The target was a MafI family immunity protein from the Telluria group.

Target sequence: MLLEKAQDLLSPEVFQEHEITLTQMADFIEHNELGLAFVWLKSIAEESQWDSVELLNTLLLAAENMNRTDDGNALRQRLRELA

Starting minibinder sequence: RAVLITVDPDTGEIEVEPDKQDTDPTYTNITVEQDPDDKLKFTLTYDGPPATVSMYQKVKSSDKEVEVETKGPNKYVVGNLKDGAKYYAQIRNQ

Predicted starting complex, target first:
């Protein structure tokens, strides 16, 4: 699952810093609340790991699969800035 | 099922983002409408069996549960909205 893959791309330091939010994400995923899970994970990335190309590409794929066009556009723009 | 609600910090109007990817047929026609006479309130409605409905204000360190007023089967009112705040609702089978 792309959201879980993205979570695995968080550094150990970022994972520990955001453990409460990540626990909420697991609960959202368990209840098929994938929009909330995406928003929480993107928020962690924005705050703590916004220069990770592999993480951002994984989030972009998730946004595309979820038809989250505005999020996808923002992620593509950030990836261009990092190129 | 879930819904994300954002209150515009400048106008106080709400923006509603339902989970478009949720294919669960149990809870459908999920609607959030701001009260036409009170911008500090919105009403959540849905079709489906009785549910556990929870509402939260998303805050950075820990989400704050928000009081919901039940107005009938599958109908809940949230008041005292804050400008610029984000809220989410969860509709889960009991």
């Amino acid at each position: 699952m792309l959201l879980e893959k993205a979570q695995d791309l968080l550094s150990p330091e970022v994972f520990q810093e955001h453990e409460i939010t990540l626990t909420q994400m697991a609960d959202f995923i368990e209840h098929n609340e994938l929009g909330l899970a995406f928003v929480w994970l993107k928020s962690i990335a924005e705050e703590s790991q916004w220069d990770s190309v592999e993480l951002l590409n994984t989030l972009l794929l998730a946004a595309e699969n979820m038809n989250r066009t505005d999020d996808g556009n923002a992620l593509r723009q950030r990836l261009r800035e990092l190129a | 099922r879930a819904v994300l609600i954002t209150v515009d910090p400048d106008t106080g109007e709400i923006e509603v983002e339902p989970d478009k990817q949720d294919t669960d047929p149990t809870y459908t026609n999920i609607t959030v409408e701001q009260d036409p006479d009170d911008k500090l309130k919105f009403t959540l409605t849905y079709d489906g069996p009785p549910a556990t409905v929870s509402m939260y204000q998303k805050v950075k360190s820990s989400d704050k549960e928000v009081e919901v007023e039940t107005k009938g089967p599958n109908k809940y009112v949230v008041g005292n909205l804050k400008d610029g705040a984000k809220y989410y609702a969860q509709i889960r089978n009991q």

All structures and effects on binding reported here were computed, not measured.

The first trial made the change D63F in strand 6 of the binder, where the aspartate had hydrogen-bonded to target Q24. In short, D63F likely improved binding, and the variant became the incumbent. F63 lay against target T21, V39, W40 and S43, and the binder shifted, bringing its Y56 onto target F28 and W40. An aromatic ring probably suited this largely nonpolar patch better than a carboxylate did.

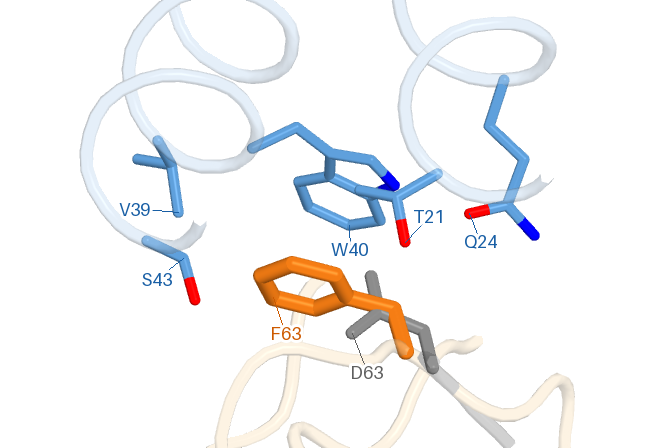
D63F near target T21, Q24, V39, W40 and S43, with the old binder laid onto the new pose (old side chain gray, new one orange, target residues blue). Dashes in these pictures mark polar contacts in a single prediction; the description keeps to bonds found in a majority of the models.

Trial 2 introduced Y88L in strand 9, replacing a tyrosine that rested on target L36, V39 and W40. Carrying Y88L, the binder was probably far weaker than the incumbent. The leucine touched target F28 and L36 but not V39 or W40, and binder Y56 lost its contacts with F28 and W40. The larger ring apparently both covered the patch and helped seat its neighbor.

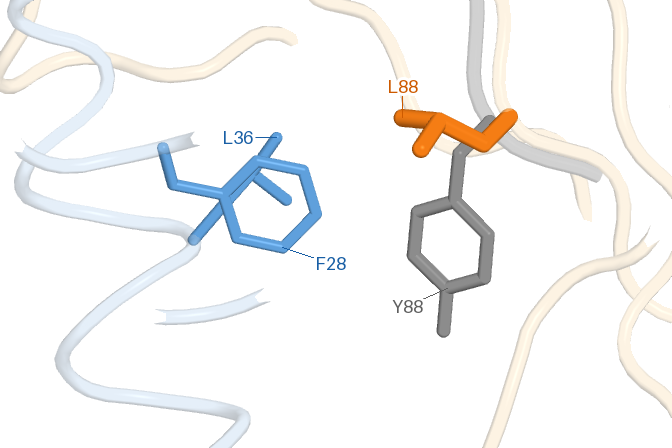
Y88L near target F28 and L36, with the old binder laid onto the new pose.

Trial 3 combined K20R and R92D. Loop residue K20 had grazed target M66 and N67, while R92 in strand 9 had formed salt bridges with target D27 and E33 and leaned on H31. Predicted affinity turned out far lower, and both changes were dropped. The binder could not be placed reliably. An aspartate facing acidic residues was a plausible cause, although neither change was tested alone.

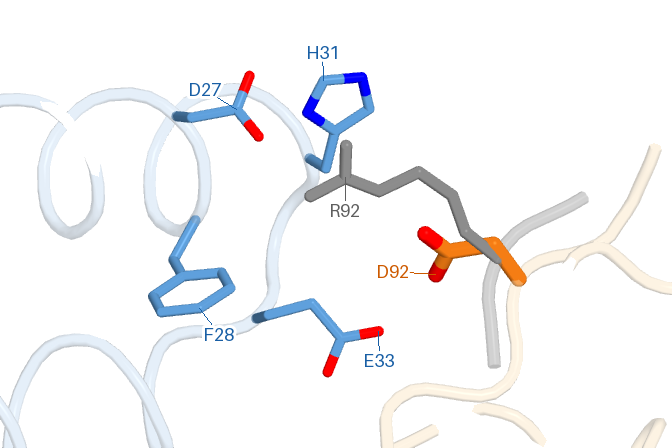
R92D with target D27, F28, H31 and E33.

Trial 4 paired the loop changes D22S and S61K. D22 had made no lasting target contact, and S61 had touched target E47. The likely result was better binding, and both were carried forward. S22 hydrogen-bonded to target E33, as did the backbone of binder R1, while K61 stayed against E47. Binder Q21 gained contacts with target G35 and R68, although binder Q90 and R92 lost their polar links to E33. Removing a negative charge near E33 may have helped, but the changes were not separated.

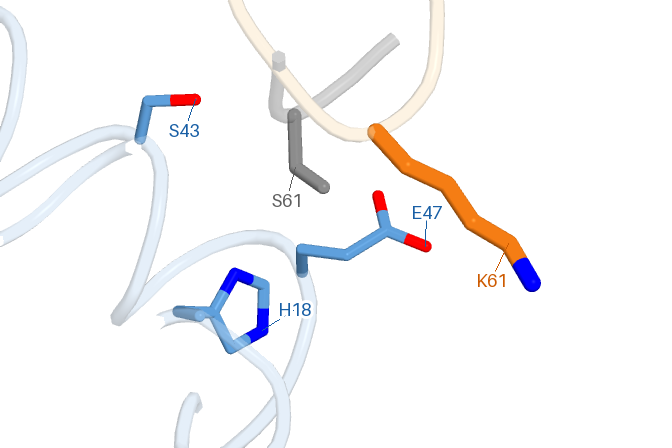
S61K with target H18, S43 and E47.

Trial 5 made D8N in strand 1, at a position without stable target contact, and Q90Y in strand 9, where the glutamine had touched target F28 and L36. With this pair, the binder was probably stronger, and it became the incumbent. N8 remained unengaged. Y90 hydrogen-bonded to target D27 and H31 and nestled against F28, E33 and L36, while binder D19 lost its salt bridge to target R68. Tyrosine's ring and hydroxyl plausibly matched this mixed surface, though a contribution from D8N could not be excluded.

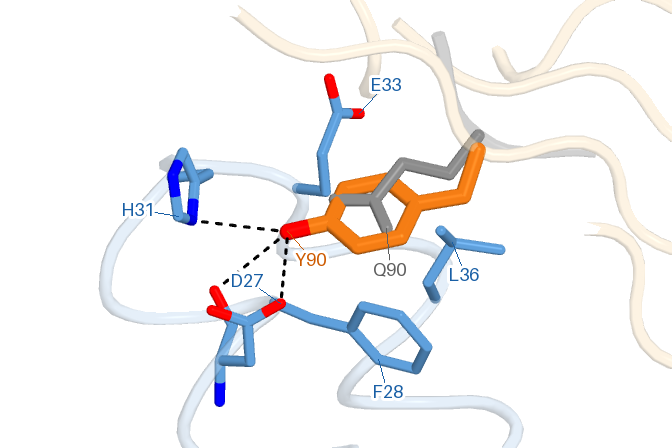
Q90Y with target D27, F28, H31, E33 and L36.

Trial 6 combined D19Q and Y56V. Loop residue D19 had sat near the like-charged target E33, and Y56 in strand 5 had covered target Q24, F28 and W40. Computed affinity fell sharply, so the incumbent stood. Q19 touched target L36, V56 reached only W40, and binder Y90 lost its hydrogen bonds to target D27. The loss of aromatic coverage may have outweighed any relief of charge repulsion.

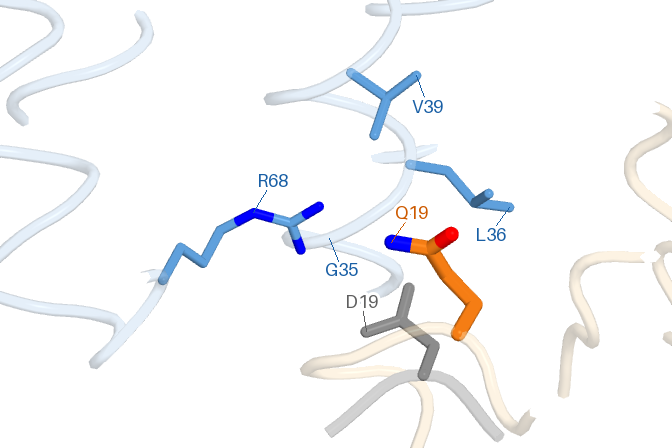
D19Q with target G35, L36, V39 and R68.

Trial 7 made Y56R alone, again replacing the ring on target Q24, F28 and W40. In brief, binding was likely much worse, and the change was discarded. No dependable binding mode emerged. Together with the valine variant, this suggested that the position needed a broad aromatic face, which neither a short branched side chain nor a long charged one supplied.

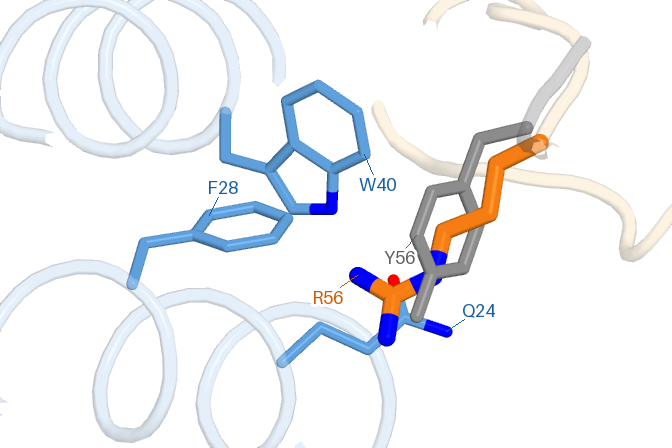
Y56R laid onto the earlier design's pose, with target Q24, F28 and W40.

Trial 8 introduced D24N in a binder loop, where the aspartate had only brushed target E33. Carrying D24N, the binder probably bound about as well as the incumbent, which was retained. The asparagine made no persistent contact, and binder D19 no longer lay close to E33. The position seemed too peripheral for its charge to matter much.

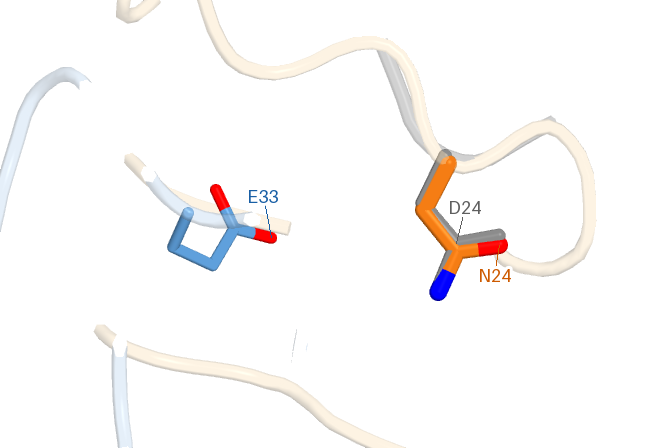
D24N with target E33.

Trial 9 made Y88K and R92K in strand 9, where Y88 had covered target L36, V39 and W40 and R92 had rested on target H31. Modelled affinity turned out far lower, and the pair was dropped. The binder's placement became uncertain. R92K was not isolated, but the result agreed with Y88L in suggesting a need for the ring, and lysine would have brought a charge onto a nonpolar surface.

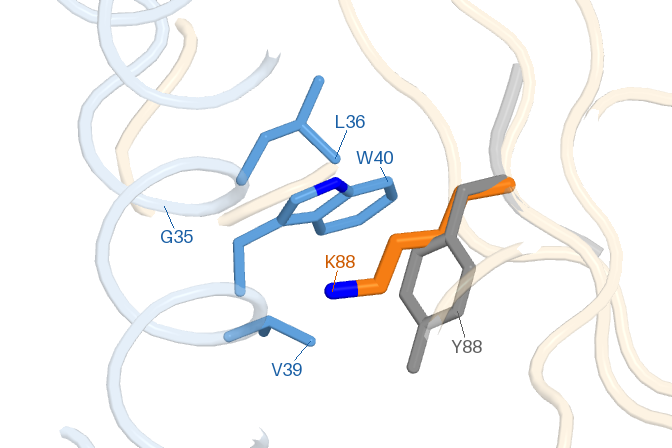
Y88K laid onto the earlier design's pose, with target G35, L36, V39 and W40.

Trial 10 paired A2V with N93R. A2 in strand 1 had touched target L36, and loop residue N93 had marginal contact with target H31. The likely outcome was worse binding, and neither change was kept. V2 touched target E33 and L36, and R93 stayed marginal. Binder K61 gained a salt bridge to target E47, while binder Y90 lost its packing against H31. These mixed effects did not clearly explain the decline.

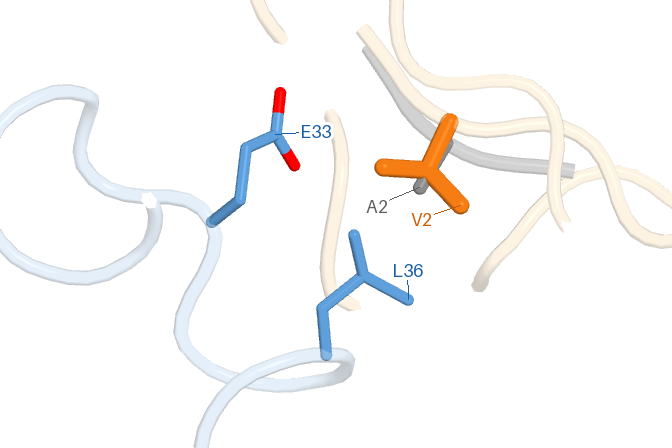
A2V with target E33 and L36.

Trial 11 combined R1Q and F63S. The backbone of R1 in strand 1 had hydrogen-bonded to target E33, and F63 had lain on target V39, W40 and S43. With both changes, the binder was probably much weaker, and the incumbent remained. Q1 preserved the backbone bond, whereas S63 made no stable contact. Loss of the ring was therefore the likelier cause, despite new contacts from binder K58 to W40 and S43.

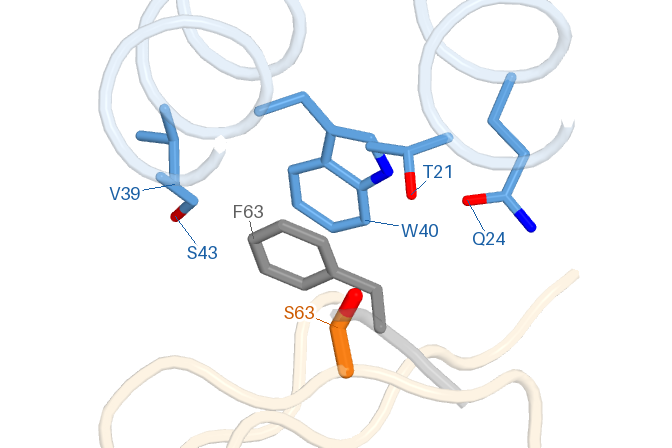
F63S with target T21, Q24, V39, W40 and S43.

Trial 12 made A2L and Y90T. A2 had touched target L36, and Y90 had engaged target D27, F28, H31, E33 and L36. Predicted affinity was essentially unchanged, and the incumbent stayed. T90 touched only L36, but L2 reached target L36 and V39. The binder also shifted, restoring the salt bridge from its D19 to target R68 and letting its Q21 hydrogen-bond to the target backbone at T69 and D70. These gains may have offset the missing tyrosine.

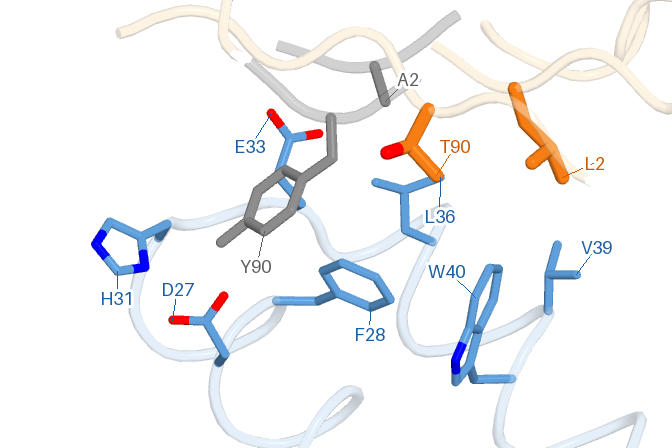
Y90T and A2L with target D27, F28, H31, E33, L36, V39 and W40.

Trial 13 restored starting residues through K61S and Y90Q, replacing the lysine against target E47 and the tyrosine bonded to target D27 and H31. In short, binding was likely far worse, and the reversions were rejected. S61 hydrogen-bonded to target S43 and E47, while Q90 touched target F28, E33 and L36 without the tyrosine's hydrogen bonds. The loss at position 90, here without a shift in pose to compensate, was a plausible but unisolated cause.

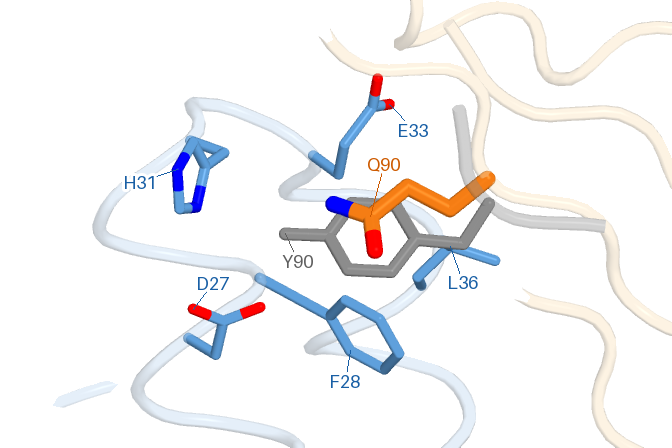
Y90Q with target D27, F28, H31, E33 and L36.

Trial 14 reversed a loop charge with K60D, where the lysine had scarcely reached target E47. Carrying K60D, the binder was probably no different in strength, and the change was not adopted. D60 had no consistent target contact, though binder K61 gained a salt bridge to target E46 and a backbone hydrogen bond to target S43. Position 60 apparently contributed little.

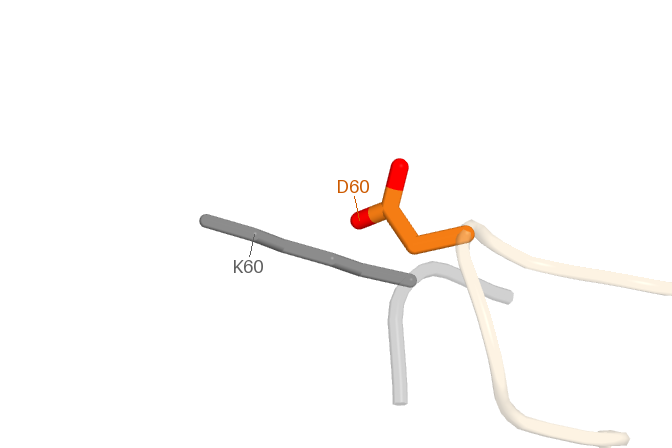
K60D, with no target residue close enough to be drawn.

Trial 15 made K61N at the loop position resting on target E47. Expected affinity came out about the same, and the incumbent was kept. The asparagine lay against E47 as the lysine had, suggesting that a positive charge was not required there.

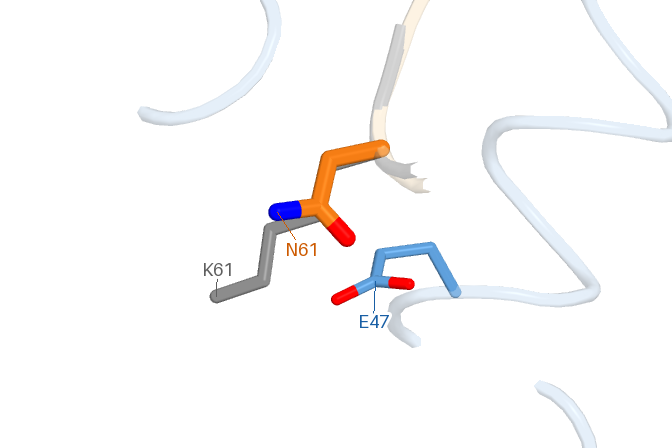
K61N with target E47.

Trial 16 combined Y90R and R92D. Y90 had contacted target D27, F28, H31, E33 and L36, and R92 had leaned on H31. The likely result was much poorer binding, and the pair was discarded. No reliable arrangement of the complex was found. As in trial 3, repulsion between D92 and target D27 and E33 may have contributed, here alongside the loss of the tyrosine.

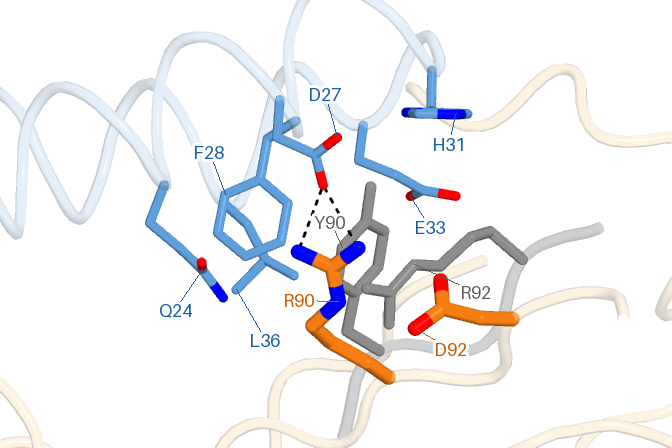
Y90R and R92D with target Q24, D27, F28, H31, E33 and L36.

Trial 17 paired A2I, at the alanine touching target L36, with K58R in strand 5, where the lysine had grazed target S43. Carrying both, the binder was probably far weaker, and neither was kept. Its position on the target was unresolved, so contacts offered no explanation. Isoleucine and valine branch next to the backbone and may have fitted position 2 less well than alanine or leucine, but every change there came with another.

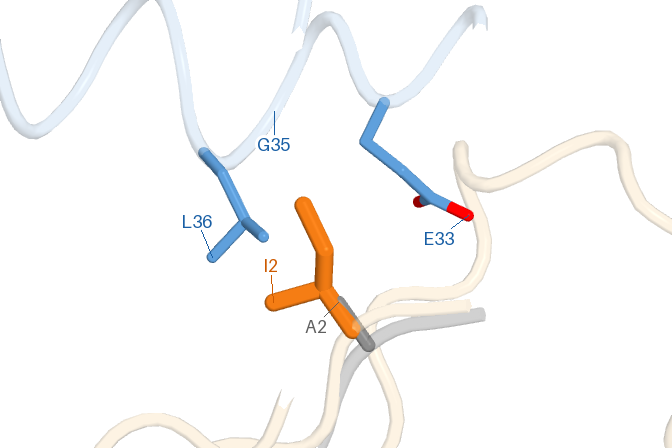
A2I laid onto the earlier design's pose, with target E33, G35 and L36.

The best design overall was the incumbent from trial 5, carrying D8N, D22S, S61K, D63F and Q90Y. It was predicted to bind far better than the start, with a confidently modelled interface.

Final sequence: RAVLITVNPDTGEIEVEPDKQSTDPTYTNITVEQDPDDKLKFTLTYDGPPATVSMYQKVKKSFKEVEVETKGPNKYVVGNLKDGAKYYAYIRNQ

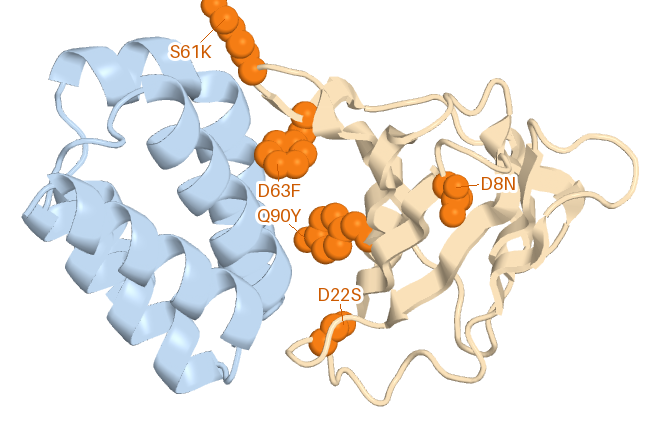
The whole final complex, with the target pale blue, the binder pale orange and the side chains that differ from the start as orange spheres.

The predictions favored a binder that covered target F28, L36, V39 and W40 with aromatic side chains, here Y56, F63 and Y88. At binder position 90 they favored a tyrosine that could both pack and hydrogen-bond near target D27 and H31, although threonine was tolerated alongside A2L in a shifted pose. Neutral polar residues supported the edge, with binder S22 bonding to target E33 and binder Q21 to target M66 and R68. Binder positions 24, 60 and 61 tolerated the single changes tried. The predictions argued against smaller or charged replacements for the rings at 56, 63 and 88 and, more tentatively because only paired changes tested them, against an acidic residue at 92 or valine or isoleucine at 2.